Interviewer: What is the target, and where does the binder sit?

Designer: It is D-malate degradation protein R from Pseudomonadota, possibly just one domain. The site is a largely helical, hydrophobic surface with acidic residues along its edges.

Interviewer: The target sequence is MLDDIALFVHIARNRSLAKAAAHLGLPAATVTRRLAKLEETIGTQLVFRSARKFDLTVAGEAYFEAFADLVQNAETTLDGLSTDLHGLRGALKVAAPTNISIGILQPMWSEFLKTFPEIQLTLTLSNENKDLLEHRVDIALRAGPQTDERLYQKRLGVVATVLVAAPAYLEHAGAPESPDQIGRHKVVRVSTLPQWQLTNRETGCRETVPVDARVVVDDISLARQLAGDGHGLALLPASEISDDLISGRLTPVLADWQGQQRDIFAVWPTGRLLNARARCLLDYMEPFMAALPVFQGTVVQRDPARSA

The starting design, a 63-residue minibinder, is MRRRRRRRRNAARFANELIEQQLRRFRRKRRAADGEDAEELIAELRAFIEKLIDAMIKIMKKS

How do they meet?

Designer: Structures and outcomes here are all computed, with each effect judged from a predicted interface and nothing measured in a lab. The binder lays two helices along the target's stretch from Ala62 to Leu85, and the second also reaches the target's N-terminus. Each variant is compared with the working design, the best so far.

Interviewer: What does Arg27Tyr/Met60Trp do?

Designer: It is predicted to bind more weakly. Tyr27, in the first helix, gains contact with the target's Leu81 and a hydrogen bond to Asp84. Trp60, in the second, adds target Phe67 to methionine's partners, Ala62, Tyr63 and Ala66. But the binder's Met56 and Ile57 lose contacts, so the bulky ring may displace its neighbors.

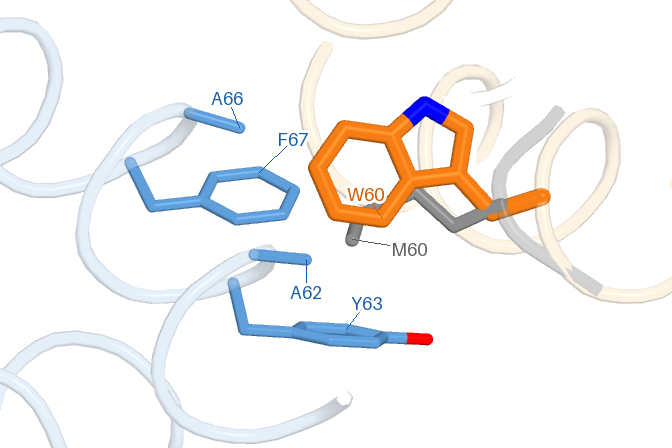
Met60Trp beside target Ala62, Tyr63, Ala66 and Phe67, with the old side chain gray, the new one orange and target residues blue. Dashes in these pictures mark polar contacts in a single prediction; a bond that most other predictions lack is treated as absent in the text.

Interviewer: And Glu50Leu/Met60Arg?

Designer: That is a large predicted loss, and the model cannot place the binder reliably. Leucine cannot reproduce Glu50's hydrogen bonds to the backbone of target Met1 and Leu2, while arginine brings charge to methionine's hydrophobic patch. Either could be responsible.

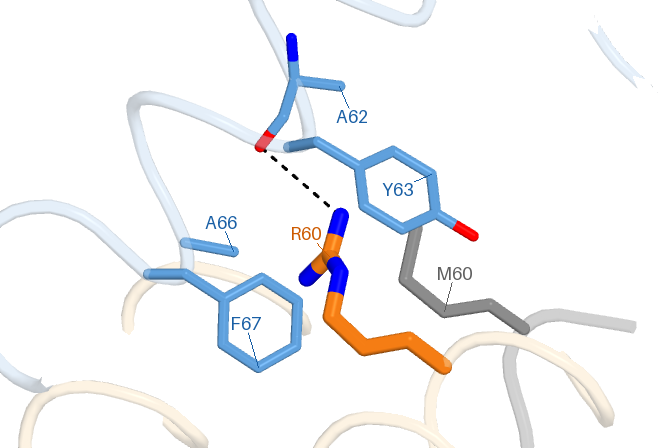
Met60Arg with target Ala62, Tyr63, Ala66 and Phe67.

Interviewer: How about Arg27Lys/Ile42Leu/Met60Asn?

Designer: The combination is computed to be unfavorable. Lys27, like the arginine, finds no lasting partner. Leu42 keeps target Leu81 but drops Ser82, and the short, polar Asn60 keeps only Tyr63. The binder's Ile53, Met56 and Ile57 also lose contacts, and this thinner hydrophobic packing probably outweighs a new hydrogen bond from its Asn16 to target Asn73.

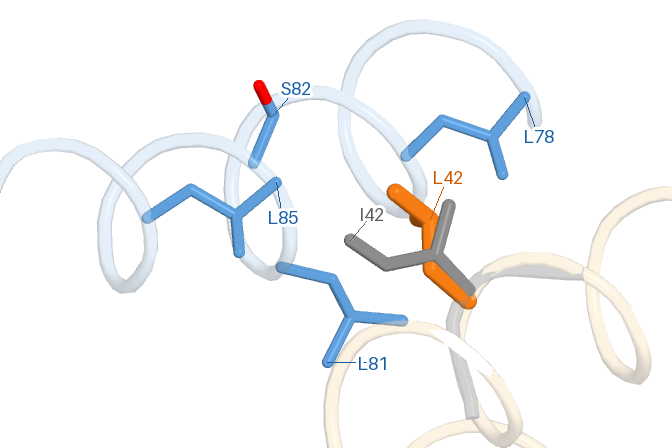
Ile42Leu near target Leu78, Leu81, Ser82 and Leu85.

Interviewer: What comes of Ile19Leu/Arg30His?

Designer: This variant is predicted to bind more tightly and becomes the working design. Leu19, midway along the first helix, keeps target Leu70 and adds Asn73. His30 gives up arginine's salt bridge with Asp84 and only grazes Leu85. Leucine's shape may fit better, though neither replacement is tried alone.

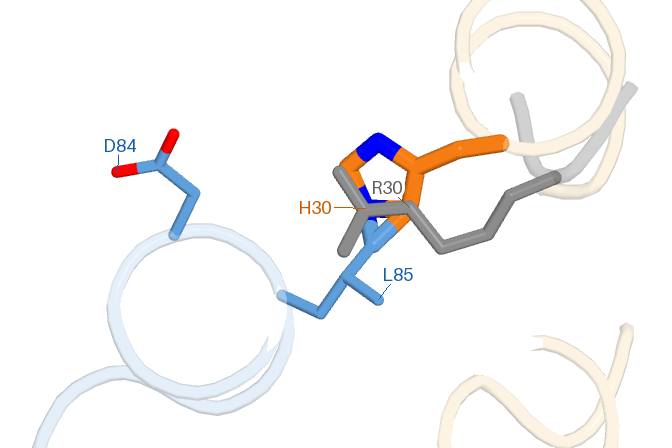
Arg30His with target Asp84 and Leu85.

Interviewer: What about Leu23Ser by itself?

Designer: It gives a predicted gain and is carried forward. Leucine rested against the target's Thr77, which serine only brushes. Meanwhile the binder's Ala15 reaches target Leu70, and its Leu19 reaches Ala74. I infer that removing bulk lets the first helix settle closer.

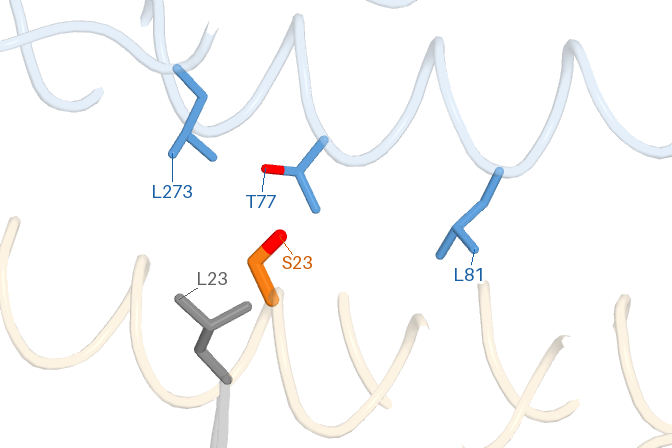
Leu23Ser near target Thr77, Leu81 and Leu273.

Interviewer: What happens with Arg9Lys/Glu50Lys?

Designer: Predicted binding is about the same, so the working design stays. Lys9 loses arginine's salt bridge with target Glu65. Lys50 gives up the backbone hydrogen bonds to Met1 and Leu2 but pairs with Asp3, which the binder's Arg46 releases. The binder's Ile53 shifts toward target Asp3 and Ile5, and the rearrangement may offset the losses.

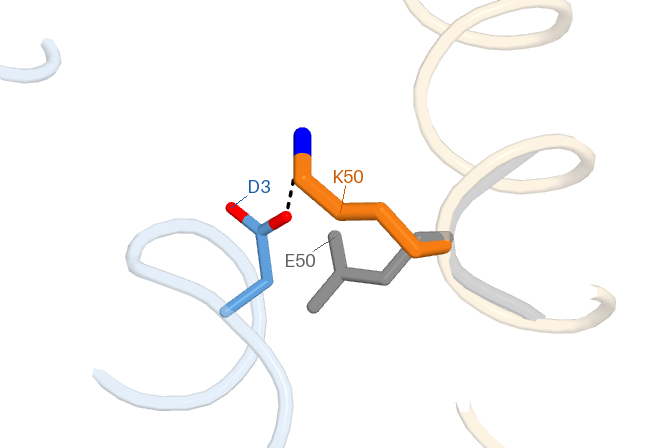
Glu50Lys with target Asp3.

Interviewer: And Ala15Leu/Ile57Met/Met60Val?

Designer: The computed effect is neutral, and none is kept. Leu15 touches target Leu70 more lightly than alanine did. Met57 keeps Met1, Ile5 and Phe67 and adds Tyr63, while Val60 retains Tyr63 but leaves Ala62 and Ala66. A longer side chain at 57 may compensate for a shorter one a helical turn away.

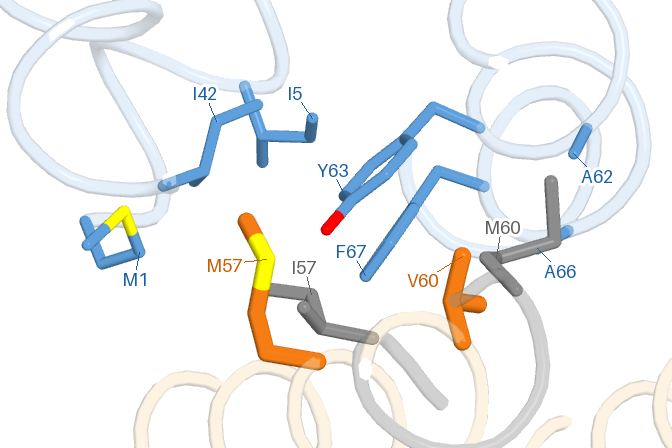
Ile57Met and Met60Val with target Met1, Ile5, Ala62, Tyr63, Ala66 and Phe67.

Interviewer: How does Ser23Thr/Ile49Asp fare?

Designer: It is less likely to bind, by the model. Thr23 makes fuller contact with target Thr77. However, Ile49, central in the second helix, lay against Leu2, Ala74 and Leu78, and aspartate hardly reaches them. A charge on that greasy surface is the likelier cause, although threonine also restores some bulk at 23.

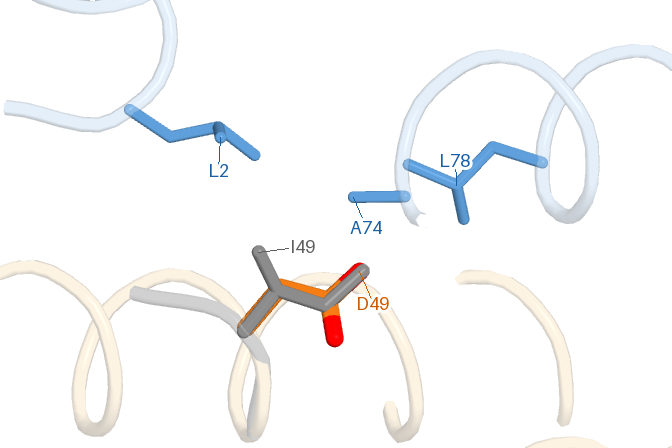
Ile49Asp beside target Leu2, Ala74 and Leu78.

Interviewer: What is the result of Arg27His/Ala38Gln/Ile42Tyr?

Designer: They are computed to be favorable together, and all enter the working design. His27 meets target Thr77 and Leu81, where arginine had no regular contact. Tyr42 extends from Leu81 to Leu78, and the binder's Leu45 also reaches Leu81. Gln38 loses alanine's contact with Leu85. Better coverage of Leu78 and Leu81 plausibly explains the gain, but no single replacement can claim it.

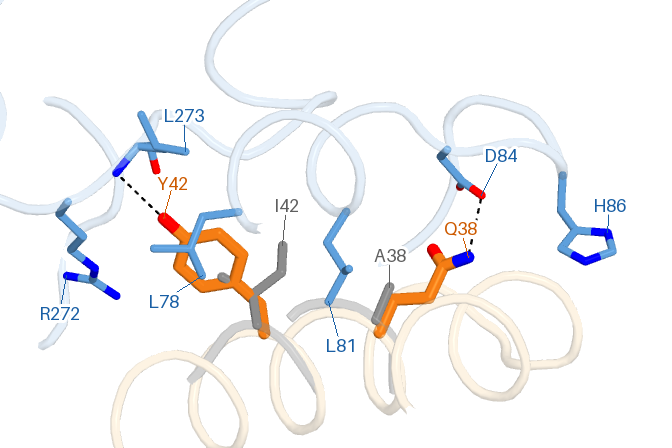
Ile42Tyr and Ala38Gln near target Leu78, Leu81 and Asp84.

Interviewer: What about Arg46Glu/Ile53Arg?

Designer: The variant is predicted to bind far more weakly, with no trustworthy arrangement of the complex. Arg46 formed a salt bridge with target Asp3, which glutamate would repel. Ile53 sat among Met1, Leu2, Phe67 and Leu70, a poor place to bury a charge. Both look damaging, and their effects cannot be separated.

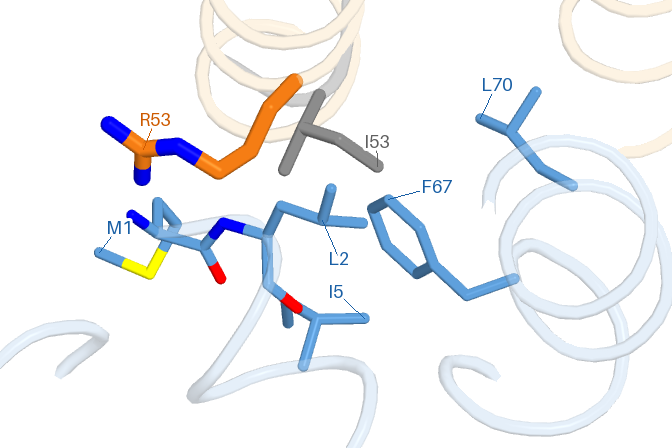
Ile53Arg, laid onto the earlier design's pose, with target Met1, Leu2, Ile5, Phe67 and Leu70.

Interviewer: And Arg31Glu/Glu50Arg/Lys61Arg?

Designer: That is a predicted loss. Position 31 stays clear of the target with either residue. Arg61, near the binder's C-terminus, keeps lysine's contact with target Ile42 and adds a hydrogen bond to its backbone. Arg50 loses the hydrogen bonds to Met1 and Leu2 and, unlike the earlier lysine, gets no salt bridge in exchange, which may explain the result.

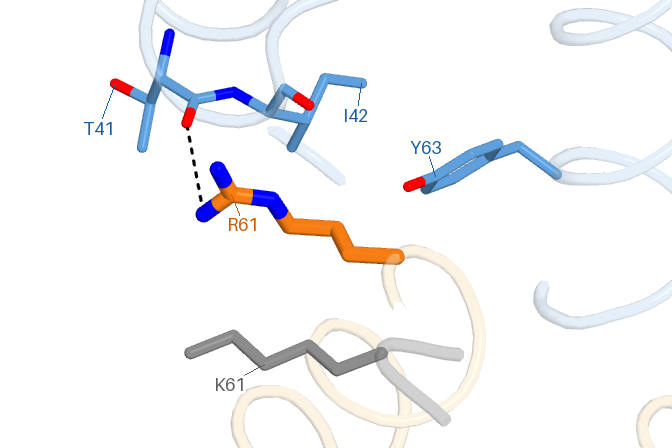
Lys61Arg with target Thr41, Ile42 and Tyr63.

Interviewer: What does Leu19Ile/Glu50Lys do?

Designer: It is computed to be strongly unfavorable. Ile19 keeps target Leu70 but loses Asn73 and Ala74. This time Lys50 finds no stable partner after giving up glutamate's hydrogen bonds. The binder's Arg5 also loses its salt bridge with target Glu65, and its His30 a hydrogen bond to Leu81's backbone. Since Lys50 was tolerated in another setting, the harm may come from loosening both helices at once.

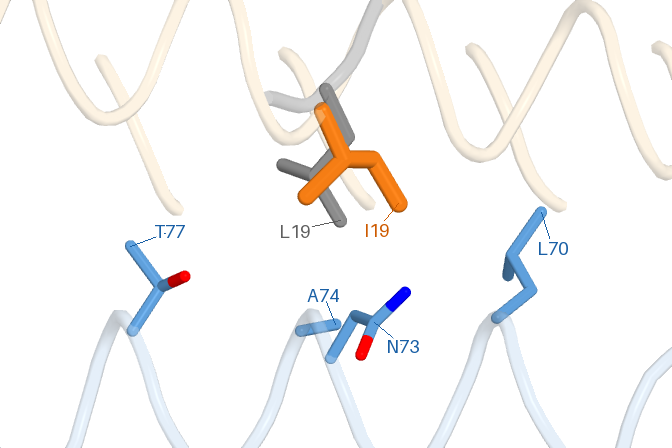
Leu19Ile near target Leu70, Asn73, Ala74 and Thr77.

Interviewer: How about Arg9Met/Leu45Ala?

Designer: This one is more likely to bind, by the model, and becomes the working design. Met9 trades the salt bridge with target Glu65 for simple packing against it. Leu45 covered Thr77, Leu78 and Leu81, whereas alanine only skims the leucines, and the binder's Phe26 now meets Leu81. Trimming 45 may make room for that ring, but the contacts do not clearly explain the gain.

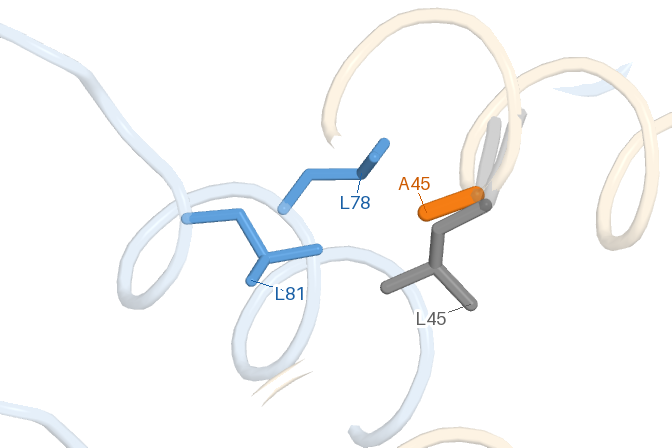
Leu45Ala with target Leu78 and Leu81.

Interviewer: What follows from Ile57Val?

Designer: There is no clear predicted change, so isoleucine stays. The shorter valine loses target Met1 but holds Ile5 and Phe67, and the binder's Ile53 picks up Ile5. This hydrophobic patch seems to tolerate a slightly smaller side chain.

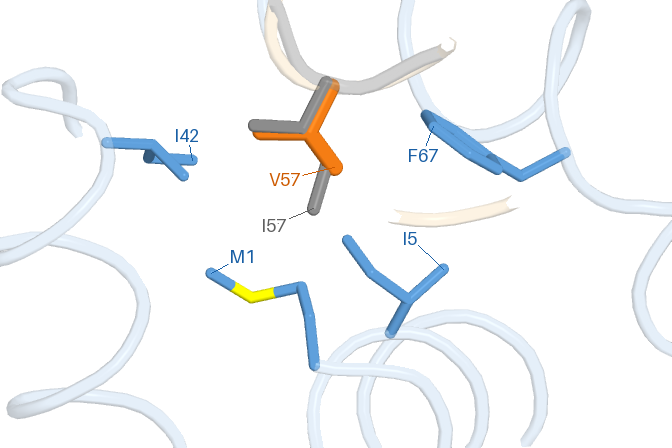
Ile57Val with target Met1, Ile5, Ile42 and Phe67.

Interviewer: And Arg2Gly/Ile57Leu?

Designer: The variant is about as likely to bind, by the model, and is not adopted. Neither residue at the binder's position 2 engages the target. Leu57 preserves the contacts with Met1, Ile5 and Phe67, although the binder's Lys61 loses its hydrogen bond to the backbone of target Thr41. Hydrophobic character appears to matter more at 57 than exact shape.

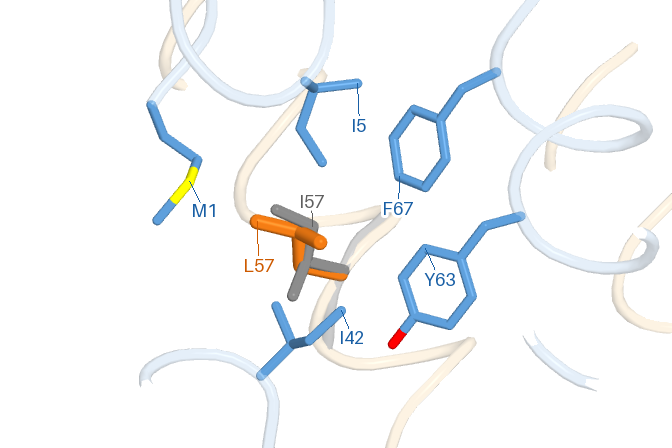
Ile57Leu near target Met1, Ile5, Tyr63 and Phe67.

Interviewer: What does His30Trp bring?

Designer: It is computed to be neutral, so histidine remains. His30 touches target Leu81 and hydrogen-bonds to its backbone. Tryptophan loses that bond but spreads across Leu81, Ser82 and Thr83. At this edge of the site, broader contact apparently just balances the lost bond.

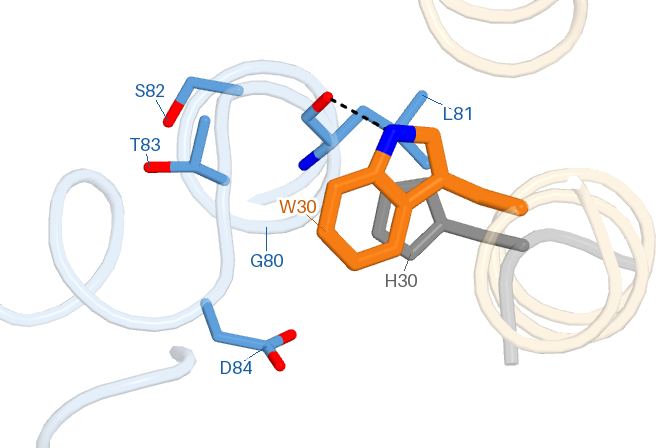
His30Trp with target Leu81, Ser82 and Thr83.

Interviewer: And Ala12Tyr?

Designer: It is predicted to bind more weakly and is set aside. Tyrosine keeps alanine's contact with target Ala66 and adds Glu65, but the binder's Ala15 and Ile53 both lose Leu70. A large ring where the helices approach closely probably props them away from that central leucine.

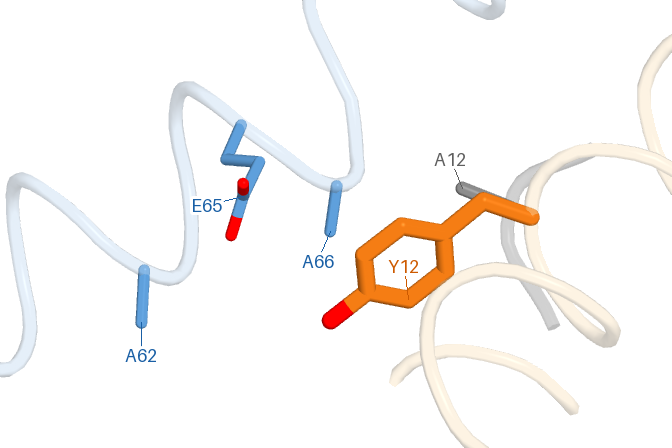
Ala12Tyr beside target Ala62, Glu65 and Ala66.

Interviewer: Which design is best overall?

Designer: The one reached with Arg9Met/Leu45Ala. It carries Arg9Met/Ile19Leu/Leu23Ser/Arg27His/Arg30His/Ala38Gln/Ile42Tyr/Leu45Ala and is predicted to bind far more tightly than the start, with a confidently modelled interface.

Its sequence is MRRRRRRRMNAARFANELLEQQSRRFHRKHRAADGEDQEELYAEARAFIEKLIDAMIKIMKKS

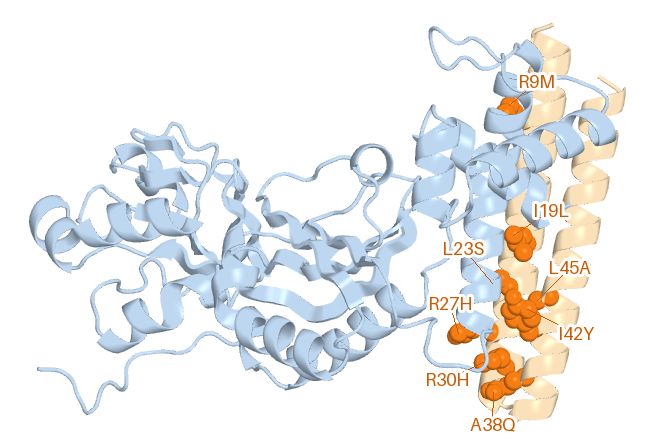
The whole final complex, with the target pale blue, the binder pale orange and side chains that differ from the start as orange spheres.

Interviewer: So what does this target want from a binder?

Designer: The predictions favor a hydrophobic stripe along the binder's second helix, where Ile49, Ile53, Ile57 and Met60 cover the target's Met1, Leu2, Ile5, Tyr63, Phe67, Leu70 and Ala74. Position 57 accepts several aliphatic shapes. The binder's Tyr42 and Phe26 continue that cover over target Leu81, with a small Ala45 alongside.

On the first helix, they favor leucine at 19, over target Leu70, Asn73 and Ala74, and small residues at 12 and 23, facing Ala66 and Thr77. In the final model, Ser23 hydrogen-bonds to that threonine.

Polar contacts frame the stripe. The binder's Glu50 bonds to the target's N-terminal backbone, its Arg46 and Arg5 pair with Asp3 and Glu65, and its Asn16 and Glu20 bond to Asn73 and Tyr152.

The predictions argue against bulk at 12, charge at 49, 53 or 60, and giving up Glu50 without a compensating contact, though the evidence on charge and on Glu50 comes from combined replacements. They favor side chains that let both helices lie close, since an added contact can cost others nearby.